The target is a coil containing protein from unclassified Caudoviricetes, possibly just one domain of it.

Target sequence: MATLFIHAVIETQTKLEALHGLVTAFKMPKELGAAIGEASTRCKQLEDSIRRDSRLEAQLNIDEFKSYAQEALIITVNLGEPTIGNLLDRIFNEMNNDI

Starting nanobody, numbered sequentially along the chain: EVQLVESGGGLVQAGGSLRLFCAASGFISSKTLIAWLRQAPGKRREWVALIRNKSRIRYADSVKDRFTISRDNAKNTVSLQMNSLKPEDTAIYFCARVDDNFKILWGQGTQVTVSS

Modelled complex:
Amino acid sequence: MATLFIHAVIETQTKLEALHGLVTAFKMPKELGAAIGEASTRCKQLEDSIRRDSRLEAQLNIDEFKSYAQEALIITVNLGEPTIGNLLDRIFNEMNNDI
Amino acid sequence: EVQLVESGGGLVQAGGSLRLFCAASGFISSKTLIAWLRQAPGKRREWVALIRNKSRIRYADSVKDRFTISRDNAKNTVSLQMNSLKPEDTAIYFCARVDDNFKILWGQGTQVTVSS
């Protein structure tokens, strides 16, 4: 259970880092890049919390991840690049199913 | 069932100010993200500002330093103070929230018209 969950967190963090790079390279709004970067950071902190078996810290990192994911999703509304918005929605919903 | 209702729109001269309000049933949690978006004639709806709390605020570059988003938890409202208005700020302004399932709930919109 804990091993499967941590793999999902690592996979999500990896996808968000890749997407952060694309957002930066394609001159997307700075605030979108910032929100994606913060969500990725919370995934890394969530991984650390799981490895330390700290349930309180893990829940706080989950809450922060969701809040930055919500920011990123609202910023992508009608940017004229539906691919980025669709990818974020998939990544966040897949992670949300595990947490 | 959360509902969002915008108010405060109207006609104003360039350089003027307006304050928009978003009232919602049920957003009494500091976890609730509220955003303002706008849609100008012939354009796509675009994000303007968002707030979760006083430390979690973001603005689109086009409105930074002119617009201020704020939240009044006692009145269960979010407002958008719009200063130094320009004709290009003319749009229907919508408030929105994103829920825990990443679904967006939209208000009905309020018209802002900035004349020269």

All the structures and binding outcomes here are computed predictions, and none has been measured.

## Candidate 1

We begin in the binder's CDR3 with V98->I, which comes out ahead in the prediction. Valine lies against target Q70 and I74, with a backbone hydrogen bond to Q70. Isoleucine keeps all that and also reaches target L73, so its extra carbon probably covers more of this nonpolar patch on the helix. I98 is carried forward.

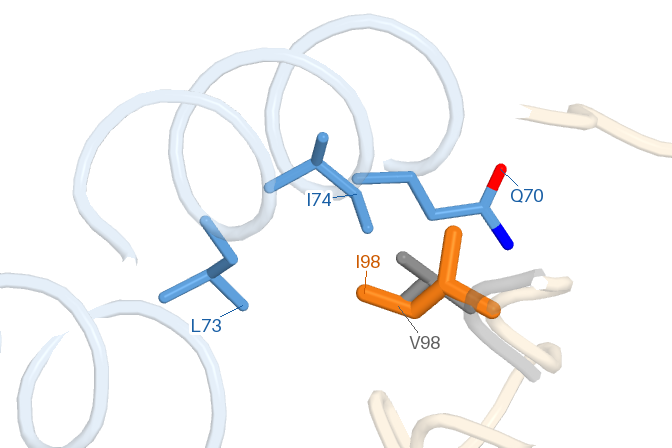
V98->I beside target Q70, L73 and I74, with the old side chain gray, the new one orange and target residues blue. The close-ups each come from a single predicted structure, whose polar contacts are dashed; only those that persist from model to model count as bonds in the text.

## Candidate 2

R56->K, in CDR2, underperforms the running best in silico. Arginine forms salt bridges with target E64 and E71, hydrogen-bonds to S67 and rests against Y68. Lysine keeps the E64 bridge and hydrogen-bonds to Y68, but loses E71 and S67. The charge is unchanged, which suggests that arginine's broad guanidinium group is what spans this site. R56 stays.

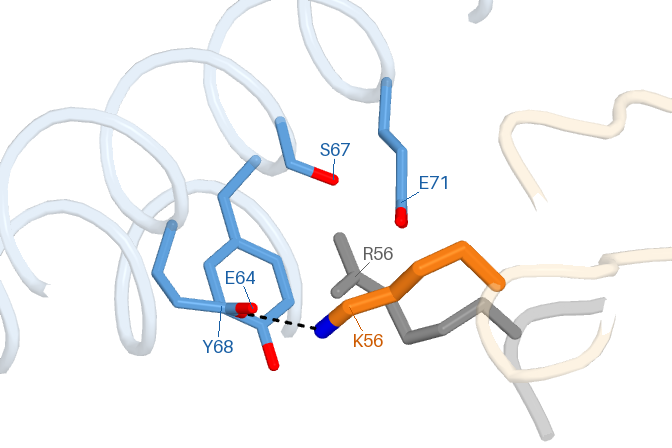
R56->K with target E64, S67, Y68 and E71.

## Candidate 3

R52->G + I98->V is inferior by the score. In CDR2, glycine gives up arginine's contact with target S67, while in CDR3, valine loses target L73 and the backbone bond to Q70. Binder R58 also loses its salt bridge to target E31. Either edit could contribute, and neither is kept.

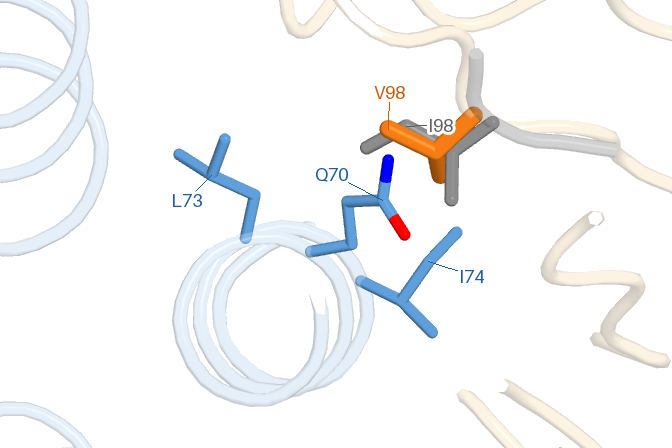
I98->V with target Q70, L73 and I74.

## Candidate 4

With F102->G in CDR3, the design falls far behind in the prediction. The phenylalanine ring nestles among target A69, Q70, L73, F92, N93 and N96. Glycine has no side chain to fill that space, and no reliable binding arrangement emerges. The ring looks like an anchor, and it stays.

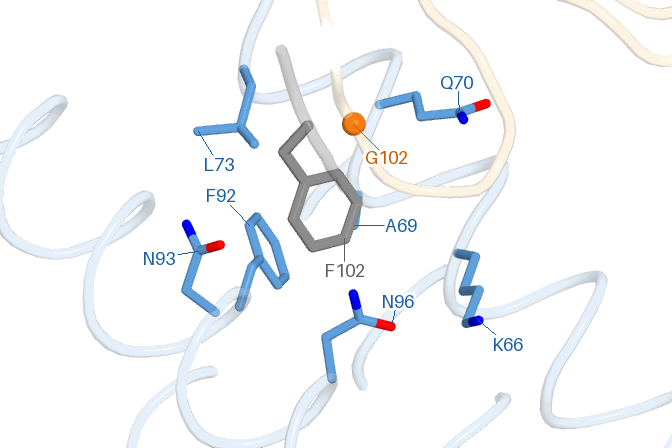
F102->G, overlaid on the earlier design's pose, with target residues including L73, F92 and N96.

## Candidate 5

L50->R + D99->Y underperforms badly in silico and is dropped. In the running best, CDR2's L50 touches target E71 and I75, and the backbone of CDR3's D99 bonds to target Q70. The variant cannot be placed with confidence. A charge beside I75 or a bulky ring in the loop might be responsible, but we cannot separate them.

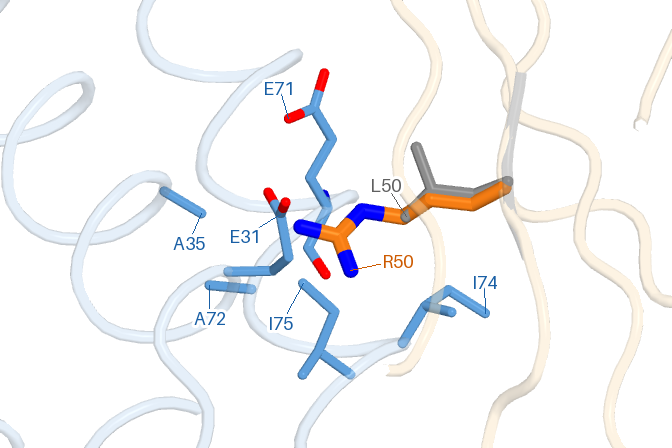
L50->R, overlaid on the earlier design's pose, with target residues including E71, I74 and I75.

## Candidate 6

At the same positions, L50->N + D99->H is far inferior by the score. Polar asparagine loses target I75 and only grazes E71 and I74. Histidine keeps the backbone bond to target Q70, but neighboring binder I98 loses its own. Poorer nonpolar packing or a shifted CDR3 could explain the decline, and both edits are discarded.

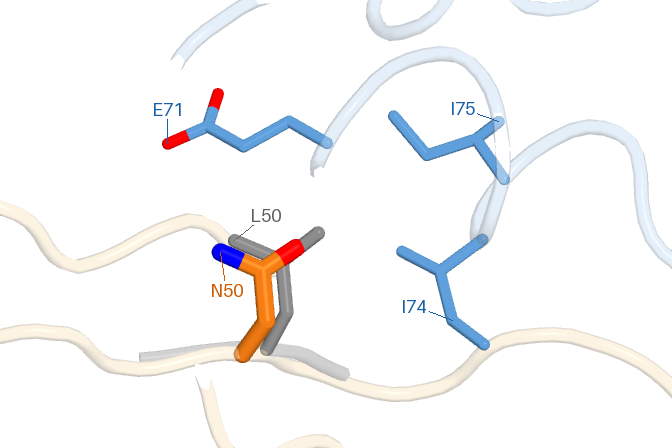
L50->N with target E71, I74 and I75.

## Candidate 7

N53->R, in CDR2, comes out about level in the prediction. Asparagine has no consistent contact with the target, and arginine merely brushes target E64. A positive charge near an acid seems to offer little without a salt bridge. We keep N53.

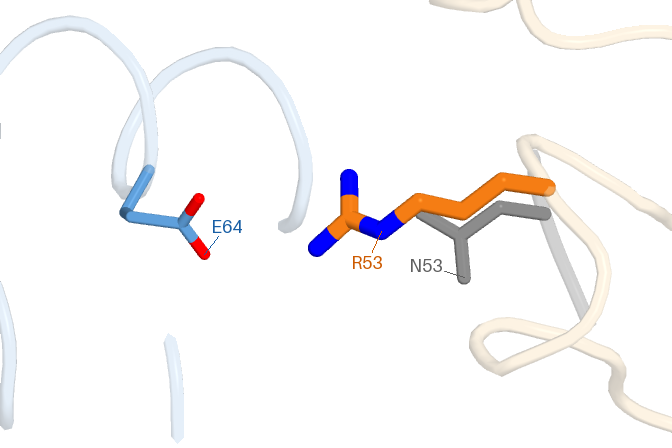
N53->R near target E64.

## Candidate 8

The CDR2 pair R52->Y + R56->G lands far behind in the prediction. These edits remove R52's contact with target S67 and R56's network with E64, S67, Y68 and E71, and the modelled complex becomes uncertain. Losing R56 fits the lysine result, though the tyrosine may hurt too. Both arginines remain.

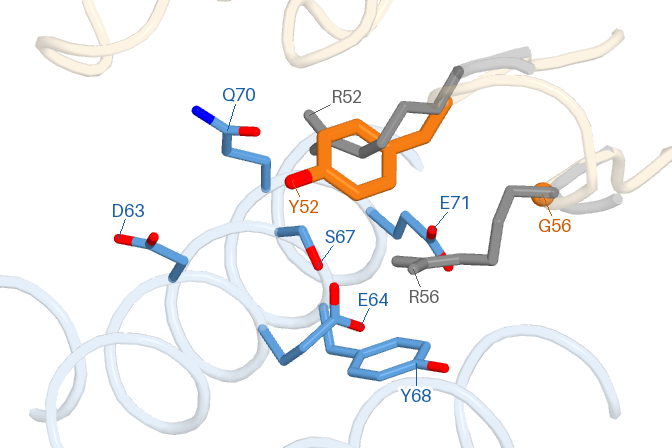
R52->Y + R56->G, overlaid on the earlier design's pose, with target residues including E64, S67, Y68 and E71.

## Candidate 9

On its own, D99->P is far inferior by the score, with no dependable pose. Binder D99 meets target Q70 through its backbone. Proline lacks a backbone NH and restricts how the chain can bend, so it plausibly disturbs the loop shape behind that bond. D99 stays.

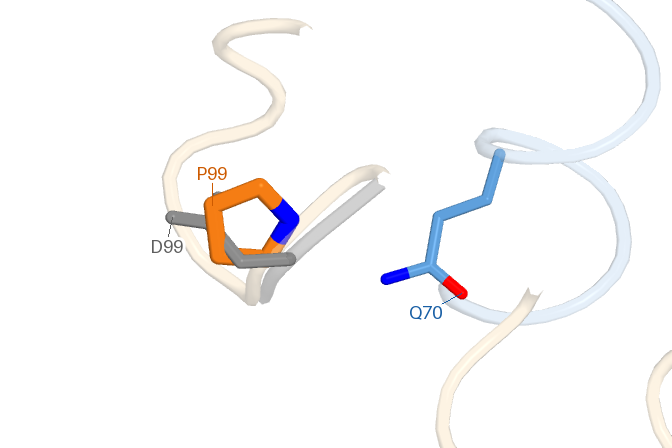
D99->P with target Q70.

## Candidate 10

R58->E + D99->G underperforms by a wide margin in silico and gives no convincing complex. CDR2's R58 forms salt bridges with target E31 and E71, so glutamate would likely turn attraction into repulsion. Glycine may also loosen CDR3 beside target Q70. The effects are entangled, and neither edit survives.

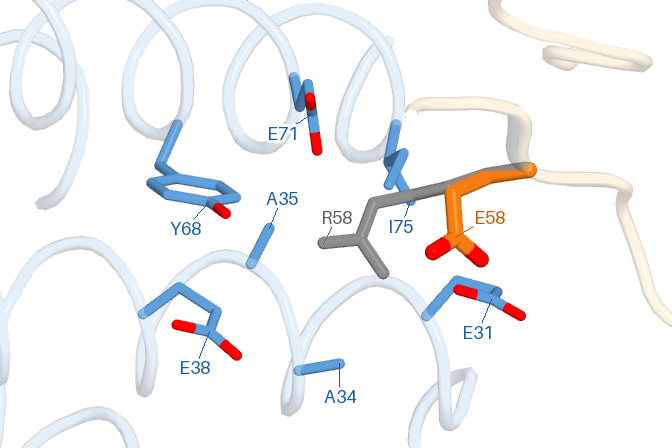
R58->E, overlaid on the earlier design's pose, with target residues including E31, A35 and E71.

## Candidate 11

T32->D + D100->M outperforms the running best in silico. In CDR1, threonine has no stable target contact, and aspartate only skims target Q70. In CDR3, position 100 trades a backbone bond to target N96 for methionine's packing against target D63 and K66.

Binder K31 also gains a salt bridge to target D63 and a backbone bond to Q70, although binder R58 loses its bridge to target E31. A flexible, neutral side chain may suit the neighborhood of D63 better than an acid, but neither edit is tested alone. Both are carried forward.

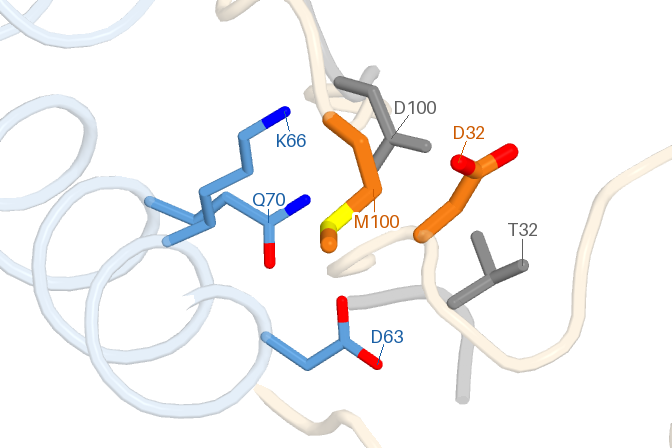
T32->D + D100->M with target D63, K66 and Q70.

## Candidate 12

I104->M, in CDR3, is roughly equal by the score. Isoleucine now sits at the fringe of target I74 and V77, and methionine makes firmer contact with I74. That added nonpolar packing brings no clear predicted benefit, so the running best is unchanged.

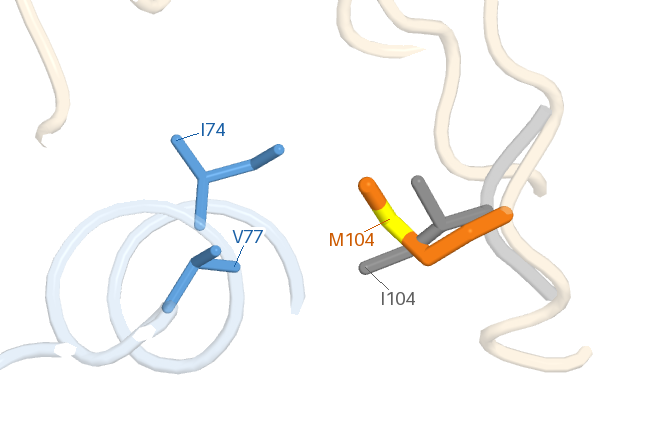
I104->M with target I74 and V77.

## Candidate 13

Y59->N, in CDR2, performs much the same in silico. Both side chains make only glancing contact with target E31, so the ring probably contributes little. Binder K64 loses a salt bridge to that glutamate at no evident cost. Y59 is retained.

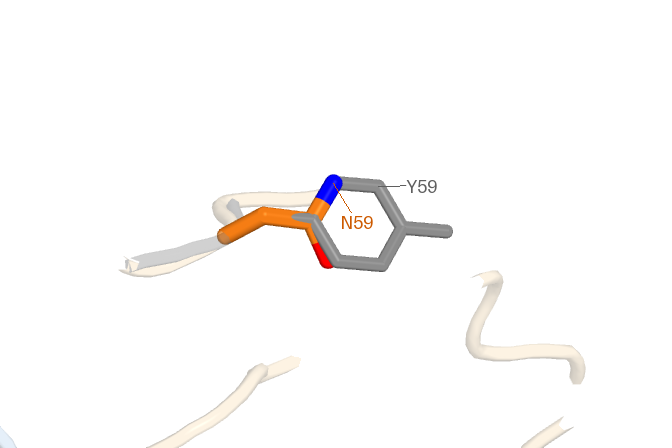
Y59->N, with no target residue close enough to be drawn.

## Candidate 14

Now I98->V by itself comes out about even in the prediction. Valine again loses target L73, but keeps I74 and the backbone bond to Q70. Meanwhile, framework L37 and R44 gain contacts with target I74 and N78, which may compensate. Isoleucine's advantage seems to depend on the surrounding design, and I98 stays.

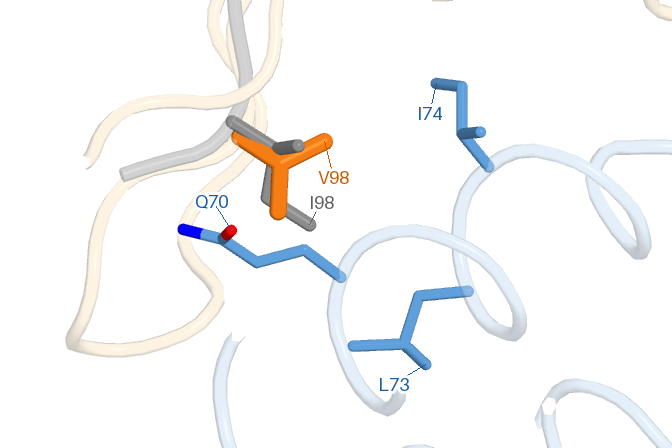
I98->V with target Q70, L73 and I74.

## Candidate 15

Y59->L + F102->Q is far inferior by the score. Leucine, like tyrosine, hardly reaches target E31. Glutamine touches target L73 and hydrogen-bonds to N96, but gives up the ring's contacts with K66, A69, Q70, F92 and N93. Given the glycine result at 102 and the tolerance for asparagine at 59, losing the ring is the likelier cause. Neither edit is kept.

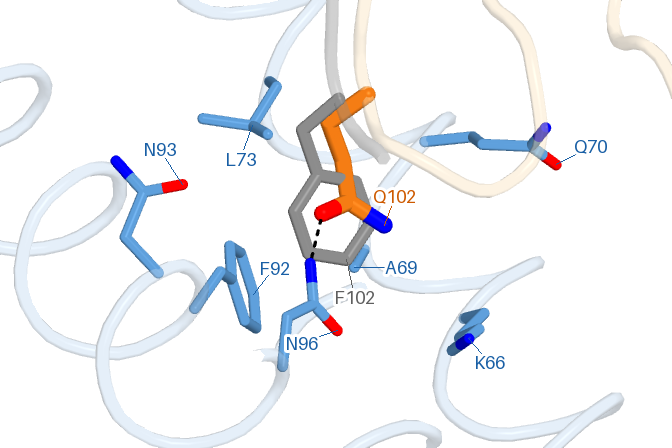
F102->Q with target residues including A69, L73, F92 and N96.

## Candidate 16

I104->K comes out ahead in the prediction. Where isoleucine only skirts target I74 and V77, lysine forms a salt bridge with target D89. Framework R45 also gains contact with target V77, and framework W47 with N78. Since methionine made little difference here, the charge probably matters more than the length. K104 joins the running best.

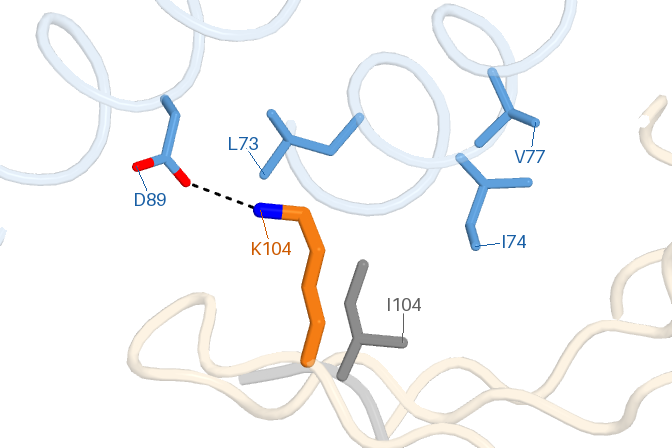
I104->K with target L73, I74, V77 and D89.

## Candidate 17

L50->F, in CDR2, is about tied in silico. Leucine at this stage touches only target E71, while phenylalanine also covers I74 and I75. However, binder R58 loses its salt bridge to target E71, and binder D61 its bridge to target K30, perhaps cancelling the gain. L50 stays.

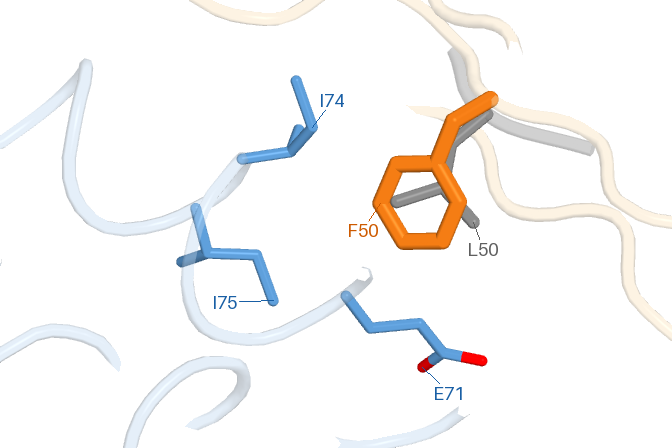
L50->F with target E71, I74 and I75.

## What this target wants

The overall best is candidate 16, carrying T32->D + V98->I + D100->M + I104->K. It is far superior to the starting design by the score, and its interface is predicted with confidence.

Final sequence: EVQLVESGGGLVQAGGSLRLFCAASGFISSKDLIAWLRQAPGKRREWVALIRNKSRIRYADSVKDRFTISRDNAKNTVSLQMNSLKPEDTAIYFCARIDMNFKKLWGQGTQVTVSS

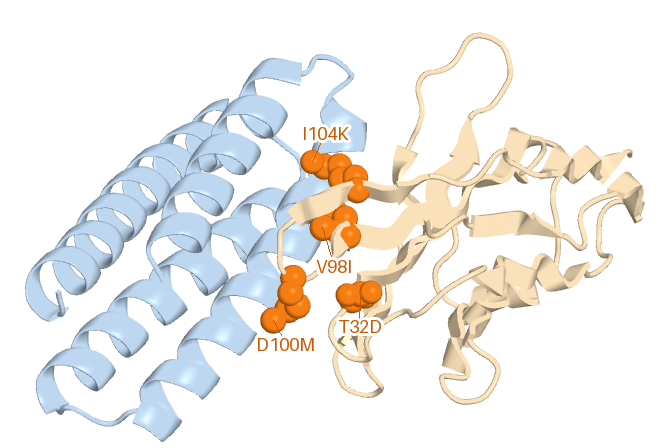
The final complex, with the target pale blue, the binder pale orange and the side chains that differ from the start as orange spheres.

The predictions favor a nonpolar center. Binder F102 supplies an aromatic ring between target A69, L73 and F92, and I98 covers L73 and I74, though valine can serve in some backgrounds. Binder position 50 accepts leucine or phenylalanine, while L33, A35, L37, W47 and W106, never varied here, cover target I74, I75 and V77.

Around that center, the predictions favor positive side chains that actually reach the target's acids: binder R56 to E64 and E71, R58 to E71, K31 to D63, and K104 to D89. They also favor binder D32 and M100 as a pair, and a CDR3 backbone that bonds to target Q70 at positions 98 and 99.

Avoid glycine at binder position 102, probably glutamine too, as well as lysine at 56 and proline at 99. Every candidate that replaces D99 falls far behind, although only proline is tested alone. Removing R52, reversing the charge at 58 and putting a polar residue at 50 are also suspect, on the evidence of paired edits. The changes tried singly at binder positions 53 and 59 offer no clear predicted gain.